The target is a dihydrodipicolinate synthase family protein from Xanthomonas.

Target sequence: MSLSGIITALATPFGPDGALDLDAWRRLLEQQLHGGVQGIVVAGSTGEAAALSDEEYDTLLRAAVAQVAGRVPVLAGTGLSGTAKTIAQTRRAAALGAQYALVVTPPYVRPTQAGLHAHFLAVADNGGVPGVLYNV

Starting minibinder sequence: GEEEEFVLLAFVEIKIPKEEATDEVLKKAKKEARKRLKKLKKKAKKIKKKMKGFKFTIAEIMRIDIYN

Structure prediction before any mutation:
């Protein structure tokens, strides 16, 4: 499977009690699909993946996969502060139904270009998804 | 709060079998990917205009995947 087109990275909606607002999440997903996006990214920002508990992350991703129902690819943001953690999160996202991973440059790290390539290759080789996207 | 910022990501992936991945083929693939990204940026701007009420930043990703 190849991915190309326009994909949207969505903010996580929370209710006034600080819990995930899954009704808002489902509405946001539908709005993006009706807007003509060709893919959906869950937890795509560098800080968002770190701010979500594992349970919140799983809940958002499962809900997105279910709501999208195969209409477009679902991608998961899995960029964390190290290669091993990123691989583990990518495998978790794959198990929950993500078809691609969006891996951003590791935060608070100043790698060489060779180090960045090694990081992304390791995630691609070990992440258990058909493809890994990264921003240059 | 602050207004939420969303990202519309224009993405192109070109897959090339390893046995076909000469320097010449890779150069052509990069040039083709840039052309597709330019068209996708126009589409992203149309989606941004259509989806009032969302604040979108447009970004680009190019990937050339060499596979066995």
């Amino acid at each position: 499977m190849s991915l190309s087109g326009i994909i949207t990275a969505l903010a996580t909606p929370f209710g006034p009690d600080g819990a995930l607002d899954l009704d808002a999440w489902r509405r946001l997903l539908e709005q993006q699909l009706h807007g003509g996006v060709q893919g959906i990214v869950v937890a795509g920002s560098t800080g968002e993946a770190a701010a979500l508990s594992d349970e919140e992350y799983d809940t958002l991703l499962r809900a997105a996969v279910a709501q999208v129902a195969g209409r477009v690819p679902v991608l998961a943001g899995t960029g964390l502060s190290g290669t091993a953690k990123t691989i583990a999160q990518t495998r978790r996202a794959a198990a929950l139904g993500a078809q691609y991973a969006l891996v951003v440059t590791p935060p608070y790290v100043r790698p060489t270009q060779a180090g960045l390539h090694a990081h992304f290759l390791a995630v691609a080789d070990n992440g258990g998804v058909p493809g890994v996207l990264y921003n240059v | 709060g602050e207004e939420e910022e969303f990202v519309l990501l224009a993405f192109v992936e070109i897959k090339i079998p390893k046995e076909e991945a000469t320097d010449e083929v890779l150069k052509k693939a990069k040039k083709e990917a840039r052309k597709r990204l330019k068209k996708l940026k126009k589409k992203a701007k149309k989606i941004k205009k259509k989806m009032k009420g969302f604040k979108f930043t447009i970004a680009e990703i190019m990937r050339i995947d060499i596979y066995n």

Every structure and outcome here comes from comparing computer predictions of the complex, and none is measured.

## Step 1: Leu8Trp and Phe11Lys

Should the starting binder with Leu8Trp and Phe11Lys be considered a gain-of-binding variant?

Result: No, predicted binding falls sharply, and the starting design remains the template. On the binder's first strand, Leu8 rests against target Ile6 and Thr8, while Phe11 touches target Leu3 and shares a backbone hydrogen bond with Gly5. The variant cannot be placed reliably. Added bulk, added charge or both may be responsible.

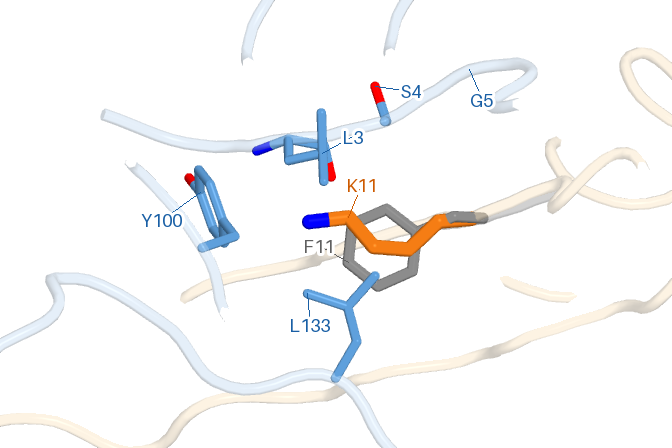
Phe11Lys is overlaid on the template's pose near target Leu3 and Gly5, with the old side chain gray, the new one orange and target residues blue. Throughout, dashed lines are the polar contacts of just the one model drawn; the description keeps to bonds found in a majority of the models.

## Step 2: Leu8Val and Lys15Arg

Is the joint effect of Leu8Val and Lys15Arg on affinity enhancing, neutral or detrimental?

Result: Detrimental in the prediction, so the template stays. Valine shortens the side chain facing target Ile6 and Thr8, and arginine replaces a lysine that hydrogen-bonds to the backbone of target Met1 and touches Ser2. No dependable pose emerges, and neither mutation can be blamed alone.

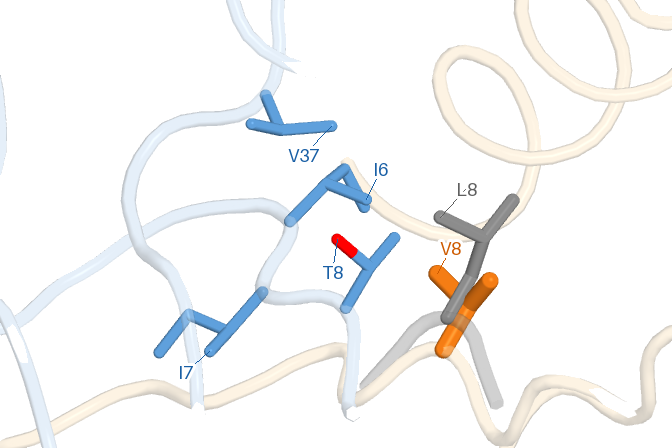
Leu8Val is shown beside target Ile6, Ile7, Thr8 and Val37.

## Step 3: Phe6Asn

If the template acquires Phe6Asn, which way does binding move?

Result: Upward, by prediction, and this variant becomes the template. In the loop before the binder's first strand, Phe6 lies against target Ala11 and Leu28, whereas asparagine hydrogen-bonds to the Ala11 backbone. A small polar group seems to suit this spot better, even though binder Lys15 and Lys43 each lose a hydrogen bond and Ala44 leaves target Ile6.

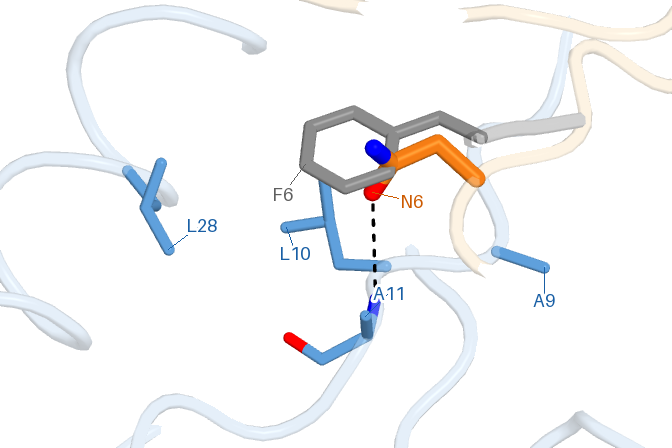
Phe6Asn appears with target Ala9, Leu10, Ala11 and Leu28.

## Step 4: Phe11Pro

Does the Phe11Pro variant lose or gain affinity relative to the template?

Result: It loses a great deal of predicted affinity and is dropped. Binder Phe11 touches target Leu3 and Ile7 and pairs its backbone with Gly5, while the variant has no reliable placement. Proline lacks a backbone amide hydrogen and fits strands poorly, so it probably disrupts the pairing.

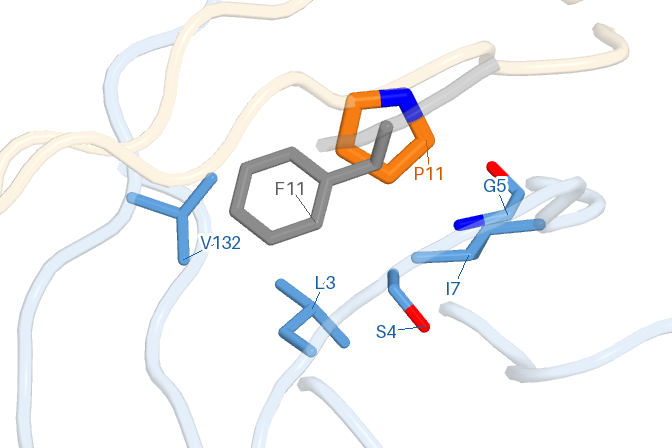
Phe11Pro is drawn near target Leu3, Gly5 and Ile7.

## Step 5: Ala10Ile

Is binding preserved, improved or reduced following Ala10Ile?

Result: Improved, as modelled, and the mutation joins the template. On the first strand, alanine only grazes target Gly5 and Ile6, and isoleucine only grazes Gly5, so direct contacts do not explain the gain. Elsewhere, binder Ile47 now reaches target Gly36, and binder Phe54 reaches target Thr8 and Leu10. Isoleucine favors strands and may help the binder settle.

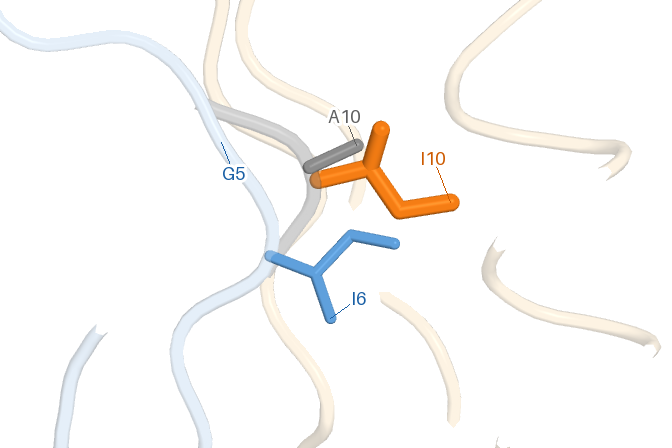
Ala10Ile is shown next to target Gly5 and Ile6.

## Step 6: Asp65Glu

Should Asp65Glu count as a gain-of-binding mutation?

Result: No, predicted binding is about the same, and the template is unchanged. Neither acidic side chain keeps a lasting contact with the target from this position on the binder's second strand, which probably explains the indifference.

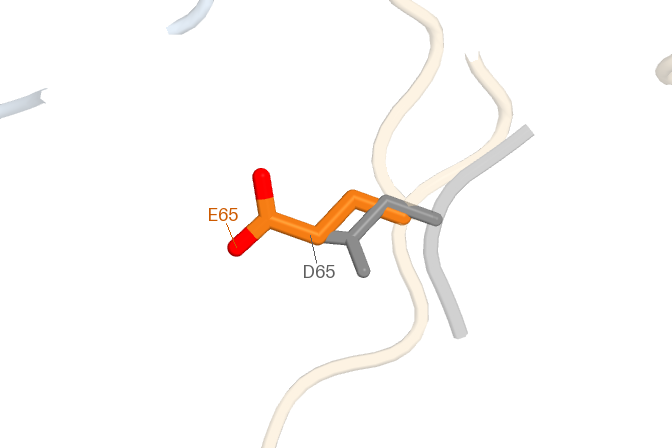
Asp65Glu is shown with no target residue close enough to draw.

## Step 7: Ile47Lys

How should the effect of Ile47Lys on affinity be classified: enhancing, neutral or detrimental?

Result: Strongly detrimental in the prediction, so Ile47 stays. From the binder's helix, it nestles among target Ile6, Gly35, Gly36 and Val37. With lysine, no convincing complex is found, plausibly because a charge is costly to bury against this largely nonpolar patch.

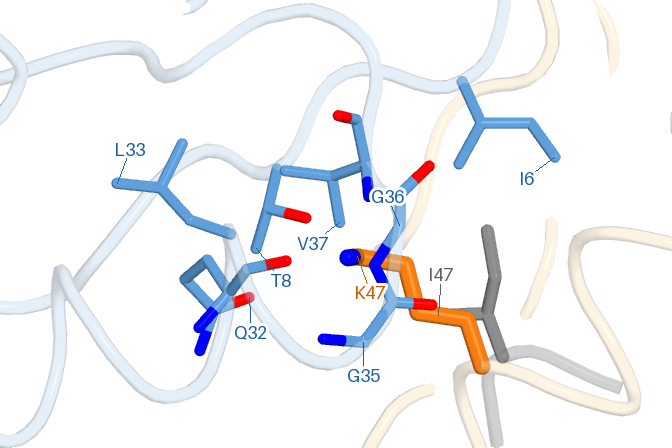
Ile47Lys is overlaid on the template's pose beside target Ile6, Gly35, Gly36 and Val37.

## Step 8: Leu8Glu

Suppose the template acquires Leu8Glu. In which direction does binding move?

Result: Downward, according to the prediction, and leucine is kept. Glutamate still touches target Ile6, as leucine does, but presumably pays for bringing a charge against a hydrophobic side chain. Contacts also reshuffle: binder Phe11 trades target Leu133 for Val132, and binder Ile61 replaces Arg63 against target Tyr134.

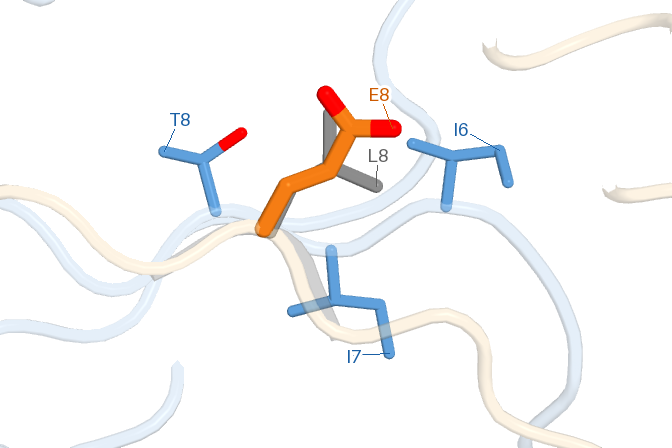
Leu8Glu appears beside target Ile6, Ile7 and Thr8.

## Step 9: Met51Pro

Compared with the template, does Met51Pro lose or gain affinity?

Result: It loses predicted affinity by a wide margin and is set aside. In the loop after the binder's helix, Met51 lies along target Gln31, Gln32 and Gly35. The proline variant cannot be positioned with confidence. Proline both removes methionine's reach and restricts the backbone, and either could matter.

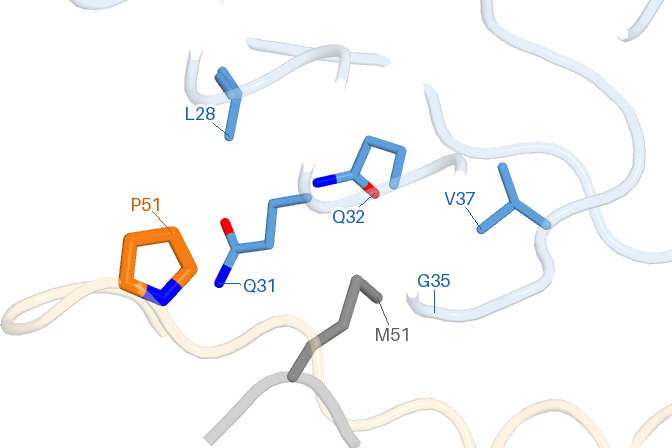
Met51Pro is overlaid on the template's pose near target Gln31, Gln32 and Gly35.

## Step 10: Leu8Tyr and Lys43Ile

Is binding preserved, improved or reduced when Leu8Tyr and Lys43Ile come together?

Result: Greatly reduced, as computed, and neither is kept. Binder Leu8 on the strand and Lys43 on the helix both touch target Ile6, whereas the variant yields no trustworthy pose. Tyrosine may crowd that site, but its effect cannot be separated from the helix mutation.

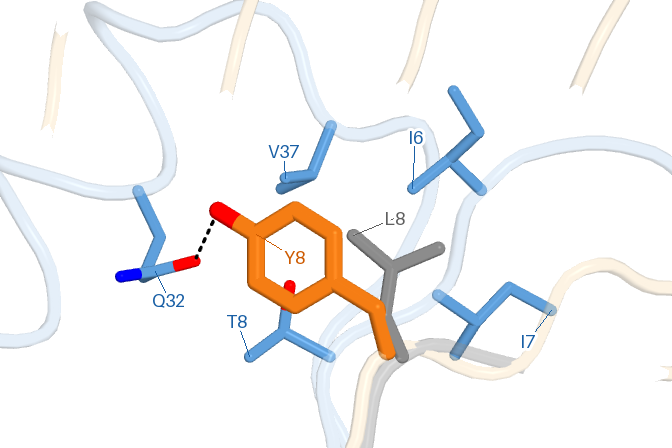
Leu8Tyr is drawn with target Ile6, Thr8, Gln32 and Val37.

## Step 11: Glu4Phe and Phe11Val

Do Glu4Phe and Phe11Val together make a gain-of-binding variant?

Result: Yes, predicted binding rises, and both enter the template. In the binder's opening loop, Glu4 hydrogen-bonds to target Ser45 but sits against the like-charged Glu48. Phenylalanine removes that likely repulsion and covers target Ser45, Gly47, Glu48 and Ala51, while the backbone of binder Glu5 picks up a bond to Ser45.

Binder Val11 keeps the backbone bond to target Gly5 and touches Ile7 in place of Leu3 and Leu133. Binder Leu9 and Ala59 also reach target Tyr134. Either mutation, or both, could supply the gain.

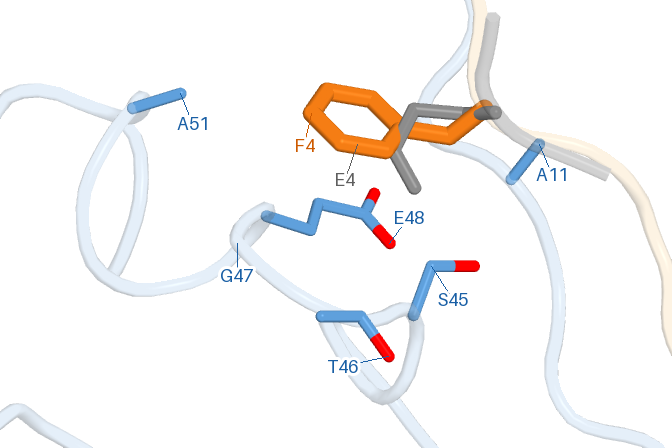
Glu4Phe is shown among target Ser45, Gly47, Glu48 and Ala51.

## Step 12: Lys50Arg

Is Lys50Arg enhancing, neutral or detrimental for affinity?

Result: Neutral in the prediction, so lysine stays. Both side chains touch target Gly35 from the binder's helix, and arginine adds a hydrogen bond to its backbone. That bond may do little more than replace one with water.

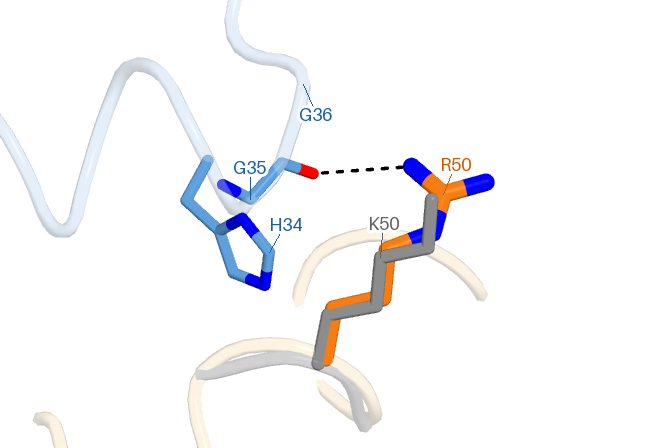
Lys50Arg appears near target His34, Gly35 and Gly36.

## Step 13: Glu5Asp and Lys43Gln

If the template takes on Glu5Asp and Lys43Gln, where does binding go?

Result: Downward, as modelled, and the template stands. Binder Glu5 bonds through its backbone to target Ser45, while aspartate merely brushes target Ala9. Binder Gln43 keeps lysine's contact with target Ile6 but not with Gln38. Among other shifts, binder Phe4 leaves target Ala51. Each mutation's share of the loss is unknown.

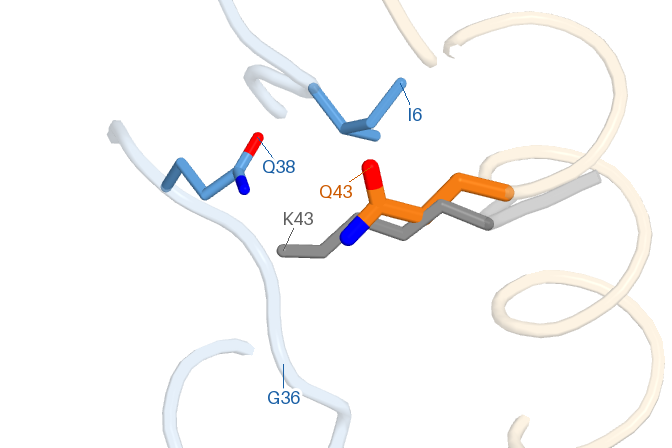
Lys43Gln is drawn beside target Ile6, Gly36 and Gln38.

## Step 14: Lys15Tyr

Does Lys15Tyr bring a loss or a gain of affinity against the template?

Result: Neither is predicted, and lysine is retained. On the first strand, both residues touch target Met1 and Ser2 and hydrogen-bond to the Met1 backbone. Tyrosine adds a bond to the backbone of target Gly131, with no evident benefit.

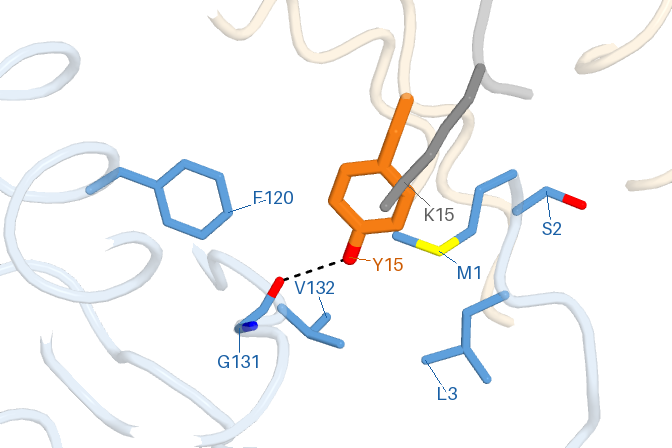
Lys15Tyr is shown with target Met1, Ser2 and Gly131.

## Step 15: Asn6Phe

Is binding preserved, improved or reduced after Asn6Phe?

Result: Sharply reduced in the prediction, so Asn6 stays. The restored ring touches target Leu10, Ala11 and Leu28 but gives up the hydrogen bond to Ala11. The pose shifts, and binder Phe4 loses target Ser45, Gly47 and Glu48. This suggests that asparagine holds the loop where Phe4 can engage.

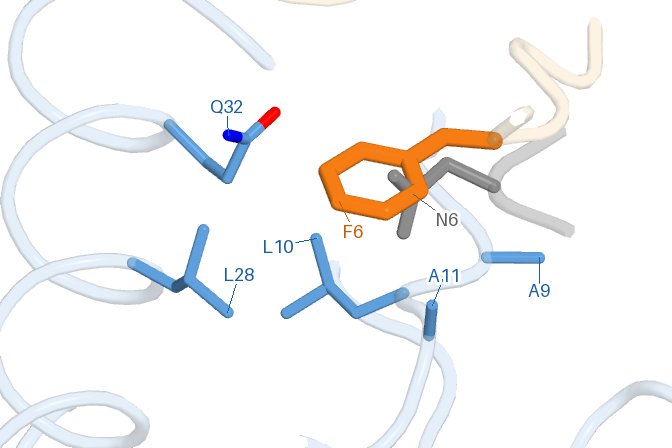
Asn6Phe appears beside target Leu10, Ala11 and Leu28.

## Step 16: Ile47Leu

Should Ile47Leu be regarded as a gain-of-binding mutation?

Result: No, it loses predicted binding and is not adopted. Of isoleucine's target partners, Ile6, Gly35, Gly36 and Val37, leucine keeps only Gly35. Binder Ile10 and Lys43 also lose target Ile6, although binder Ala44 gains it. Since the two side chains are similarly hydrophobic, shape appears to matter.

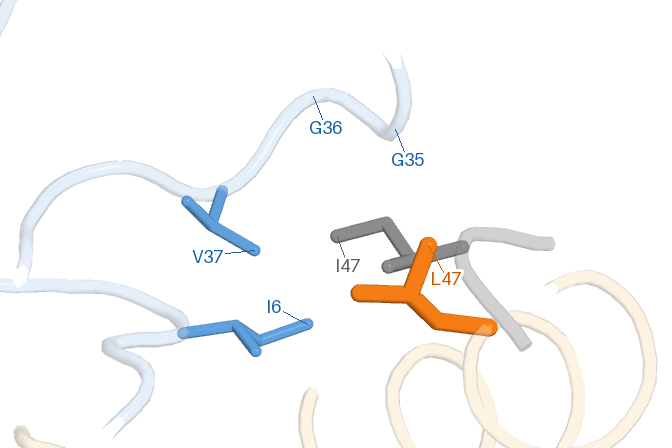
Ile47Leu is drawn against target Ile6, Gly35, Gly36 and Val37.

## Step 17: Ile61Leu

Which describes the effect of Ile61Leu on affinity: enhancing, neutral or detrimental?

Result: Neutral, as computed, and the template is unchanged. This second-strand side chain moves from target Tyr134 to Asn135, while other binder residues exchange contacts around target Leu133 and Tyr134. The region seems to tolerate several arrangements.

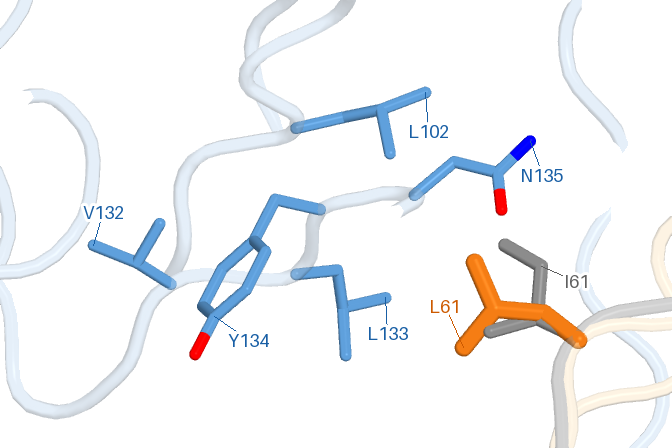
Ile61Leu is shown near target Leu133, Tyr134 and Asn135.

## Step 18: Ile47Asn

With Ile47Asn added to the template, which way does binding move?

Result: Steeply downward, by prediction, and isoleucine is kept. Asparagine hydrogen-bonds to the backbone of target Gly35 but gives up the packing against Ile6, Gly35, Gly36 and Val37. A polar bond apparently cannot replace that close nonpolar fit.

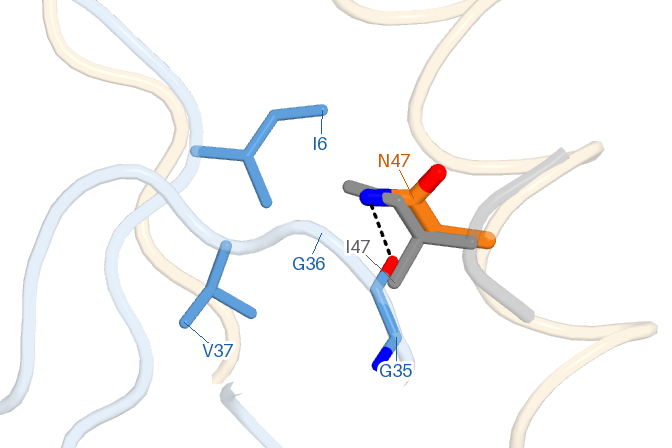
Ile47Asn appears with target Ile6, Gly35, Gly36 and Val37.

## What the target wants

The best design is the template from step 11. It carries Glu4Phe, Phe6Asn, Ala10Ile and Phe11Val, has a confidently modelled interface, and is predicted to bind far better than the start.

Final sequence: GEEFENVLLIVVEIKIPKEEATDEVLKKAKKEARKRLKKLKKKAKKIKKKMKGFKFTIAEIMRIDIYN

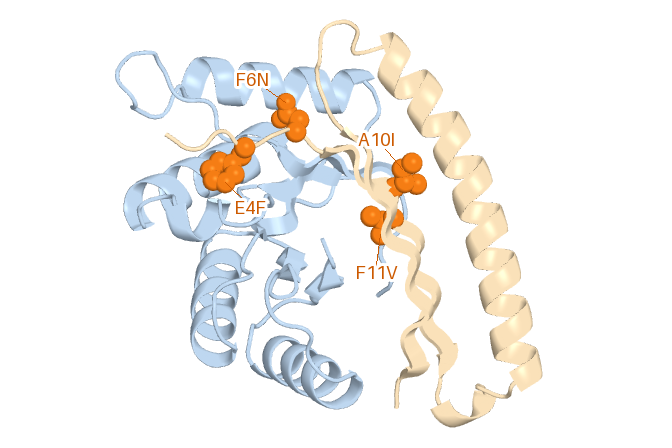
The final complex shows the target in pale blue and the binder in pale orange, with side chains that differ from the start as orange spheres.

The predictions favor a binder strand whose Val7, Leu9 and Val11 pair backbone to backbone with target Ala9, Ile7 and Gly5, with leucine at binder position 8 and isoleucine at 10. In the preceding loop, they favor asparagine at 6, bonded to the backbone of target Ala11. Phenylalanine at 4 appears to suit the surface around target Glu48 better than an acid does, though it is tested only alongside Val11. From the helix and the loop after it, binder Ile47, Met51 and Phe54 supply hydrophobic packing, and position 47 prefers isoleucine even to leucine.

The predictions disfavor proline at binder positions 11 and 51, charged or polar side chains at 47, glutamate at 8 and phenylalanine at 6. Extra hydrogen bonds from positions 15 and 50, like conservative mutations at 61 and 65, bring no expected gain.